# Refining an antibody Fv against an ArsR family regulator

The target is a bacterial DNA-binding transcriptional regulator of the ArsR family.

Target sequence: MTSSEERAGQDAEARADAFFHALADRTRRDILRRVLAGEHSVSTLAERYDMSFAAVQKHVAVLERAGLLTKRRVGRQALATGDVEAVRSMSAMLTELEGIWRGRVARMDDLLAEPSGPAAITEETTTAAPTTEKD

Starting Fv, with heavy (HC) and light (LC) chains each numbered sequentially: VH: QVQLVQSGAEVKKPGASVKVSCKGSGYTFTDYYMHWVRQAPGQRLEWIGEIDPGDGGAKYNQKFKGRVTLTVDISASTAYMELSSLRSEDTAVYYCARGSDKIEPGLIDIWGQGTLVTVSS VL: DVVMTQSPLSLPVTPGEPASISCRSSQSLLDSDGNTFFNWYLQKPGQSPQLLIYGASNRASGVPDRFSGSGSGTDFTLKISRVEAEDVGVYYCMQDLLYPLTFGQGTKVEIK

Folding the sequences together gives this model.
Amino acid sequence: MTSSEERAGQDAEARADAFFHALADRTRRDILRRVLAGEHSVSTLAERYDMSFAAVQKHVAVLERAGLLTKRRVGRQALATGDVEAVRSMSAMLTELEGIWRGRVARMDDLLAEPSGPAAITEETTTAAPTTEKD
Amino acid sequence: QVQLVQSGAEVKKPGASVKVSCKGSGYTFTDYYMHWVRQAPGQRLEWIGEIDPGDGGAKYNQKFKGRVTLTVDISASTAYMELSSLRSEDTAVYYCARGSDKIEPGLIDIWGQGTLVTVSS
Amino acid sequence: DVVMTQSPLSLPVTPGEPASISCRSSQSLLDSDGNTFFNWYLQKPGQSPQLLIYGASNRASGVPDRFSGSGSGTDFTLKISRVEAEDVGVYYCMQDLLYPLTFGQGTKVEIK
């Protein structure tokens, strides 16, 4: 393993830590929802919360450090926007964790479906029909 | 270099209004919030309000409800504080102070030189 | 409103000796991330206020290391390890968590 690979692994873990820290706060989750839906200034965001501009800026800074939003100057305004790619990256991480569990359940189903006799029933019918009921 | 230069001292009678100006230079005026703070003789500093020069949005200390108006003239890089219905208790030095960068979190770090407003009958 | 209470209000000092100023807030100035919305300002005679300490313990640019700040959610302390003649003036604590932003009464530091 090279120093570059070791540093990249440490950077990825640090980013994951920053992401989960940033979302462990109710105010920051609400801010993220708003900036994913559209662009907002800190002044506009602060209208929604019972705290100073300075306090809201600290929350925005935590989200920005986690890569969940970016700020930029546009004309006379400074606007925050959500980073969909950061959200997708963390969603993939959560999906990987679920996949570990699904793999374990699938192996247990295989063991319980031992081929010795009538227990070799068609288990694939229980796993072959992904439900389409979604809103 | 970053500077905030305020208008000169004023003497007013009770019931009048005063408008103090604060010209910013050495930075992009619309990138930073602007605060107003006053200090009566021998008293503590008292926050009046702040304004976002980009859209004119302002927040006020409710103590001054209805008497204070914060505005900006972007083309002149100048913020204004107007205080109406003056009372003798409004005699104070009035400061403008630059707040945080709208992009980068920061602090009230640069202060104007102050403007003495004297309200006497 | 968040009330900021300083003690002492007058602090005569001898150059070269330590000094300590306390400030108490009427409610916690700590957010969910442990950020502390507490600051110290110095107003030297005839001058505008200047920032000394932000976030309870961080020295502002150009502030000598003889100044240090500390504190927990409602109780804060400014220390000057060795007072110099240029340190005279009025020291104010300030909170910037909740509107209105509020200052302490001030502590006048002067040479004995």

All structures and outcomes here are computed predictions, untested by experiment.

## Step 1

HC D101 bonds to target Q57 and R73, HC K102 contacts target R76 and A78, and LC L97 pairs backbones with target S52. What follows from HC D101->N + HC K102->T + LC L97->G?

Prediction: A large loss. The Fv cannot be placed reliably, so contacts cannot tell us which swap is responsible.

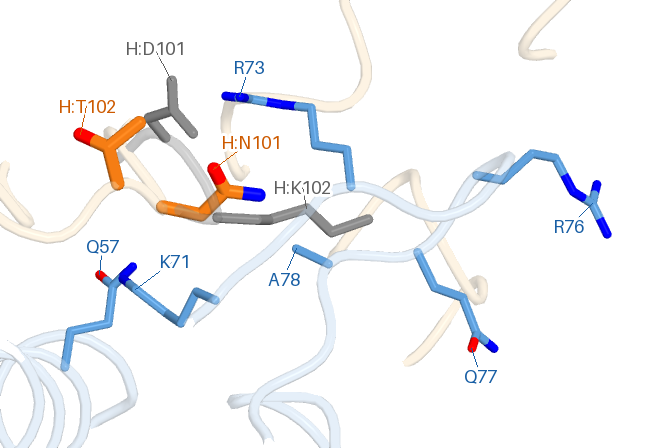
HC K102->T + HC D101->N overlaid on the parent pose near target Q57, R73 and R76, with old side chains gray, new ones orange and target residues blue. Dashes in these pictures mark polar contacts in a single prediction; a bond that most other predictions lack is treated as absent in the text.

## Step 2

HC I103 rests against target K71, R72, R73 and A78, while HC E104 grazes target Q57 and K71. How does HC I103->D + HC E104->S fare?

Prediction: Essentially no change, and the parent sequence stays. HC D103 forms salt bridges with target K71 and R73, but HC D101 loses its own and two contacts with target R76 disappear, probably cancelling the benefit.

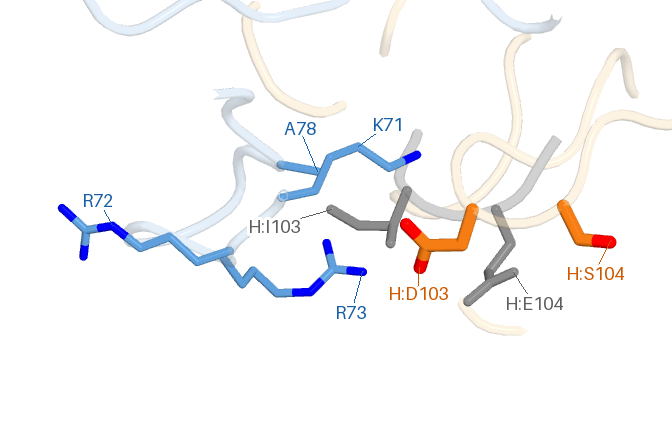
HC I103->D + HC E104->S beside target K71, R72, R73 and A78.

## Step 3

The backbone of LC D96 hydrogen-bonds to target S52. What does LC D96->L do?

Prediction: The swap is harmless, though not adopted. The bond survives, presumably because it needs no particular side chain.

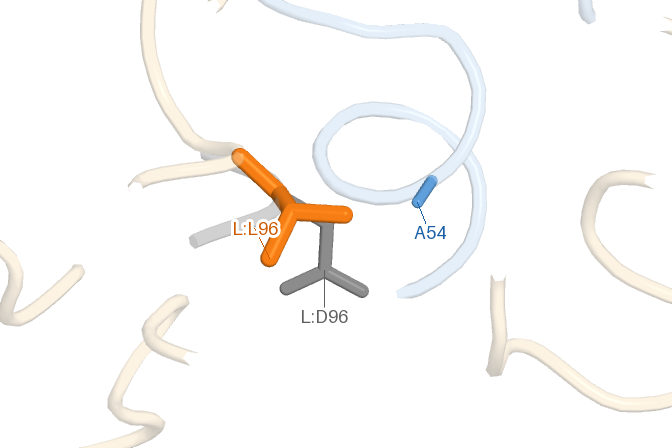
LC D96->L near target A54.

## Step 4

Alongside LC D96's bond to target S52, LC D31 brushes target K58 and LC L98 leans on target M51. What about LC D31->P + LC D96->W + LC L98->I?

Prediction: We expect a weaker binder, with no dependable pose. Rigid proline or bulky tryptophan may disturb the loops.

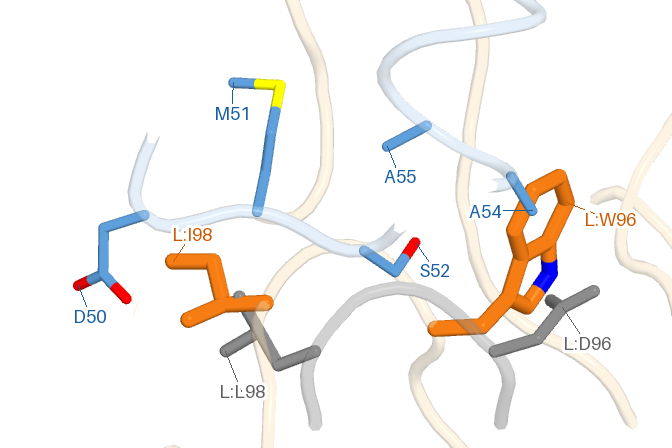
LC D96->W + LC L98->I near target M51, S52 and A54.

## Step 5

HC D55 only just reaches target Q77. Does HC D55->E, one carbon longer, matter?

Prediction: A gain, and this becomes the parent sequence. HC E55 hydrogen-bonds to target S41 and lies against Q77. Since the charge is unchanged, extra reach is the likely cause.

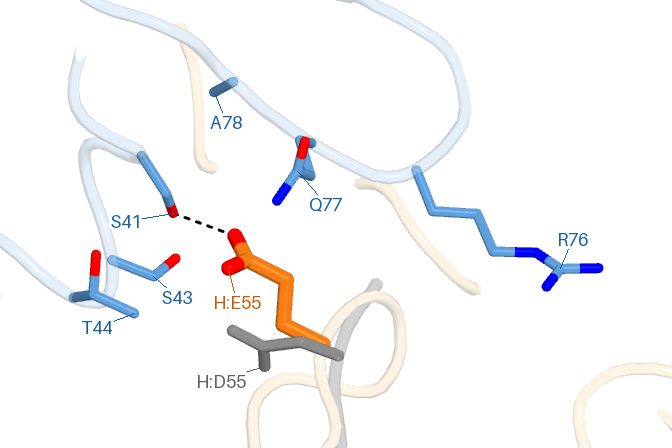
HC D55->E among target S41, S43 and Q77.

## Step 6

HC G57 skims target E47, HC D101 bonds to target Q57 and R73, and LC D33 bonds to target H21 and R28. Where does HC G57->L + HC D101->E + LC D33->Y lead?

Prediction: To a loss. HC L57 meets target S43, T44 and E47, and HC E101 keeps both bonds. LC Y33 spreads over target H21, A24, D25 and R28, but that may not repay losing the H21 hydrogen bond and R28 salt bridge.

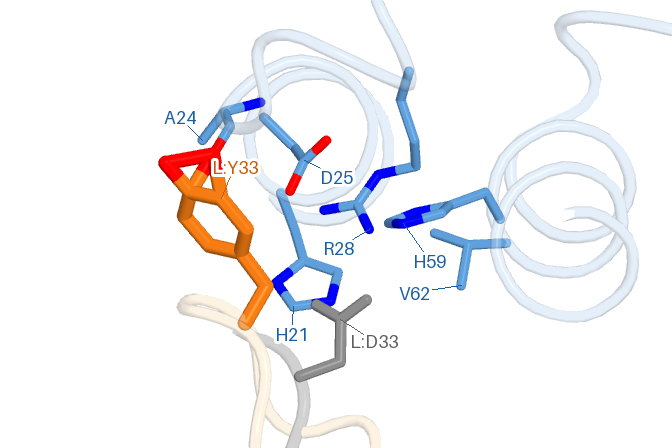
LC D33->Y beside target H21, A24, D25 and R28.

## Step 7

HC D52 hydrogen-bonds to target S43. What would you expect from HC D52->L?

Prediction: The swap is harmful. Leucine hardly contacts target S43, and HC Y33 also loses its bond there. A new bond from HC E55 to that serine apparently fails to compensate.

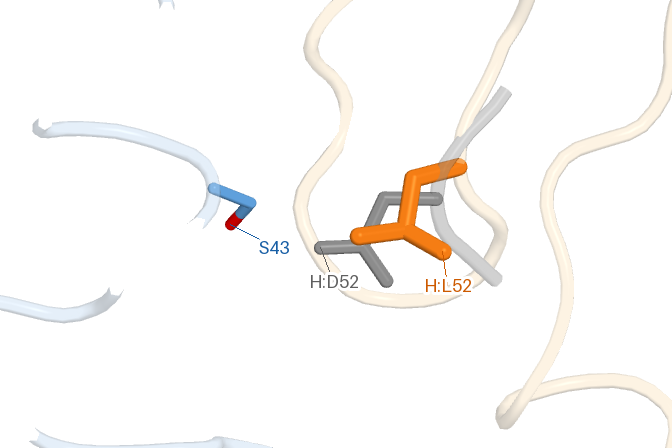
HC D52->L next to target S43.

## Step 8

HC G54 grazes target R76, and the backbone of HC E104 bonds to target Q57. What comes of HC G54->D + HC E104->S?

Prediction: A large loss, without a trustworthy pose. HC E104->S was tolerated in step 2's pair, so suspicion falls on replacing glycine, whose flexibility the loop may need.

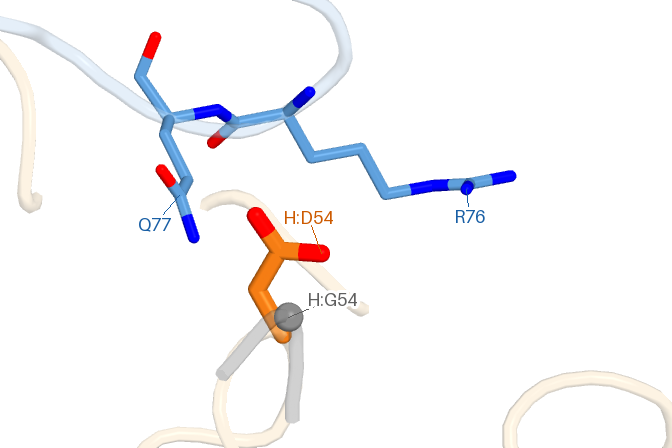
HC G54->D near target R76 and Q77.

## Step 9

HC D31 forms a salt bridge with target R73, while HC E55 engages target S41 and Q77. How about HC D31->Q + HC E55->K?

Prediction: A much weaker binder is expected, and no clear pose emerges. Removing two acids and adding a lysine near target R73 and R76 plausibly creates repulsion.

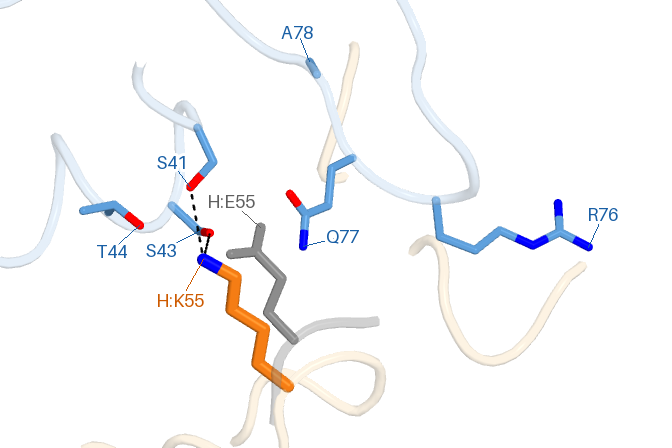
HC E55->K near target S41, S43, R76 and Q77.

## Step 10

HC G54 brushes target R76, HC K102 bonds to that arginine's backbone, and LC L98 touches target M51. What does HC G54->E + HC K102->T + LC L98->I bring?

Prediction: The combination is very harmful, leaving the pose uncertain. All three positions featured in earlier losses, but none has been changed alone.

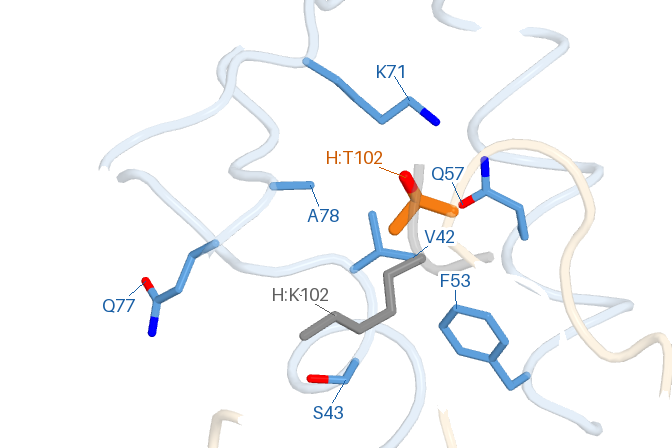
HC K102->T with target Q57, K71, Q77 and A78.

## Step 11

HC Y33 and HC D52 hydrogen-bond to target S43, and the tyrosine also touches target F53. LC Y99 contacts target M51, S52 and F53. What happens with HC Y33->I + HC D52->L + LC Y99->I?

Prediction: Together the swaps are helpful, and all enter the parent sequence. The pose shifts: HC I33 and HC L52 both meet target F53, with the leucine also covering V42 and S43. LC I99 pairs backbones with target D50. Leucine, harmful alone in step 7, may suit this more hydrophobic setting, though no single swap can take the credit.

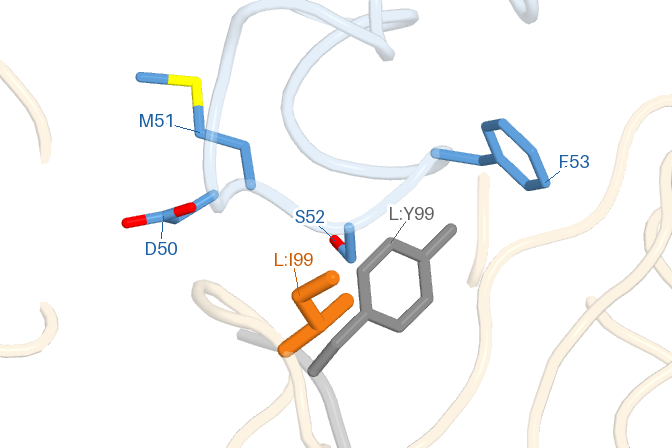
LC Y99->I along target D50, M51, S52 and F53.

## Step 12

HC G54 skirts target R76 and Q77, HC E55 now bonds to target S41, V42 and S43, and LC S32 bonds to target D25. How does HC G54->D + HC E55->G + LC S32->A compare?

Prediction: It brings a large loss. HC D54 touches target R76 and HC G55 bonds to target Q77, while LC A32 scarcely reaches target D25. Losing the glutamate and serine hydrogen bonds probably contributes.

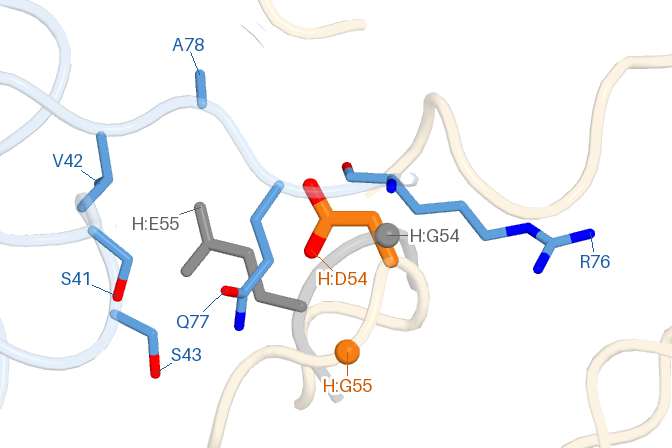
HC E55->G + HC G54->D near target S41, S43, R76 and Q77.

## Step 13

HC G57 lightly touches target S43 and F53, and HC P105 sits against target Q57 and K58. What is the effect of HC G57->D + HC P105->F?

Prediction: Expect a much weaker binder. HC D57 bonds to target S43 and HC F105 meets target A54 and Q57, so contacts alone hardly explain it. Replacing glycine and proline may strain the loops.

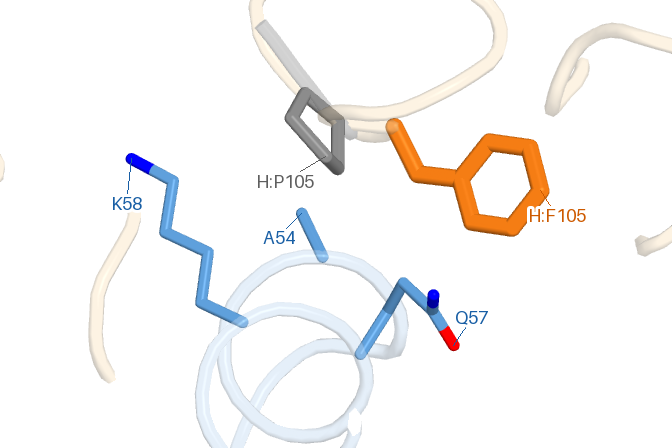
HC P105->F beside target A54, Q57 and K58.

## Step 14

HC L107 has no lasting target contact, and LC D96 bonds through its backbone to target S52. What do you make of HC L107->Q + LC D96->E?

Prediction: A stronger binder is expected, and both swaps are kept. Neither position changes its contacts. Elsewhere HC I33 reaches target A54, salt bridges to target R73 and K58 vanish, and HC K102 nears the like-charged R73. These changes do not readily explain the gain.

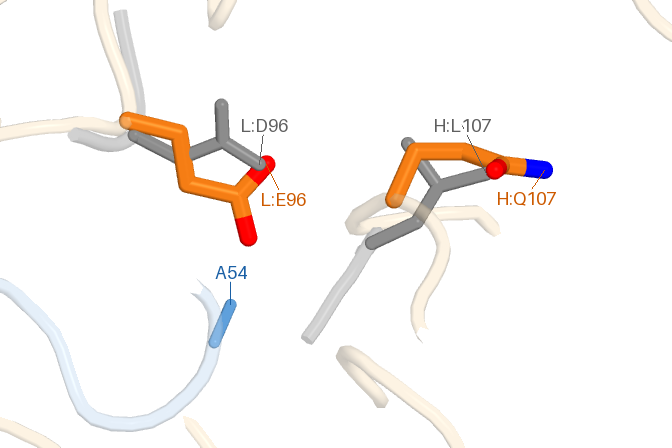
LC D96->E + HC L107->Q with target A54.

## What does this target want?

The best design carries HC Y33->I + HC D52->L + HC D55->E + HC L107->Q + LC D96->E + LC Y99->I. It shows a large predicted gain over the start, with moderate confidence in its modelled interface.

Final sequence: VH: QVQLVQSGAEVKKPGASVKVSCKGSGYTFTDYIMHWVRQAPGQRLEWIGEILPGEGGAKYNQKFKGRVTLTVDISASTAYMELSSLRSEDTAVYYCARGSDKIEPGQIDIWGQGTLVTVSS VL: DVVMTQSPLSLPVTPGEPASISCRSSQSLLDSDGNTFFNWYLQKPGQSPQLLIYGASNRASGVPDRFSGSGSGTDFTLKISRVEAEDVGVYYCMQELLIPLTFGQGTKVEIK

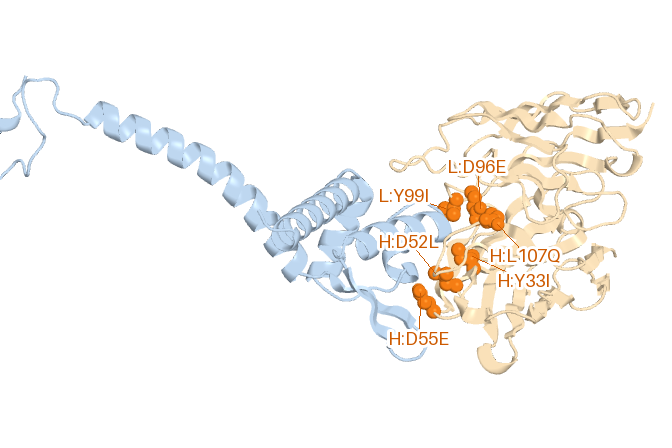
The final complex, with the target pale blue, the binder pale orange and side chains that differ from the start as orange spheres.

The predictions favor aliphatic side chains at HC 33 and HC 52 around target F53, introduced together with isoleucine at LC 99, and glutamate at HC 55 to reach target S41 and S43. LC 96 to 99 hold target D50 to S52 largely through backbone bonds. The favored design also retains polar LC S32 against target D25, acidic LC D33 against target H21 and R28, aromatic LC F37 against target A55 and K58, and HC E50 and HC K59 bonding to the target backbone.

The predictions argue against introducing HC L52 alone. They also caution against replacing HC G54, HC G57 or HC K102, or removing the acid at HC 55, although those warnings rest on combined swaps.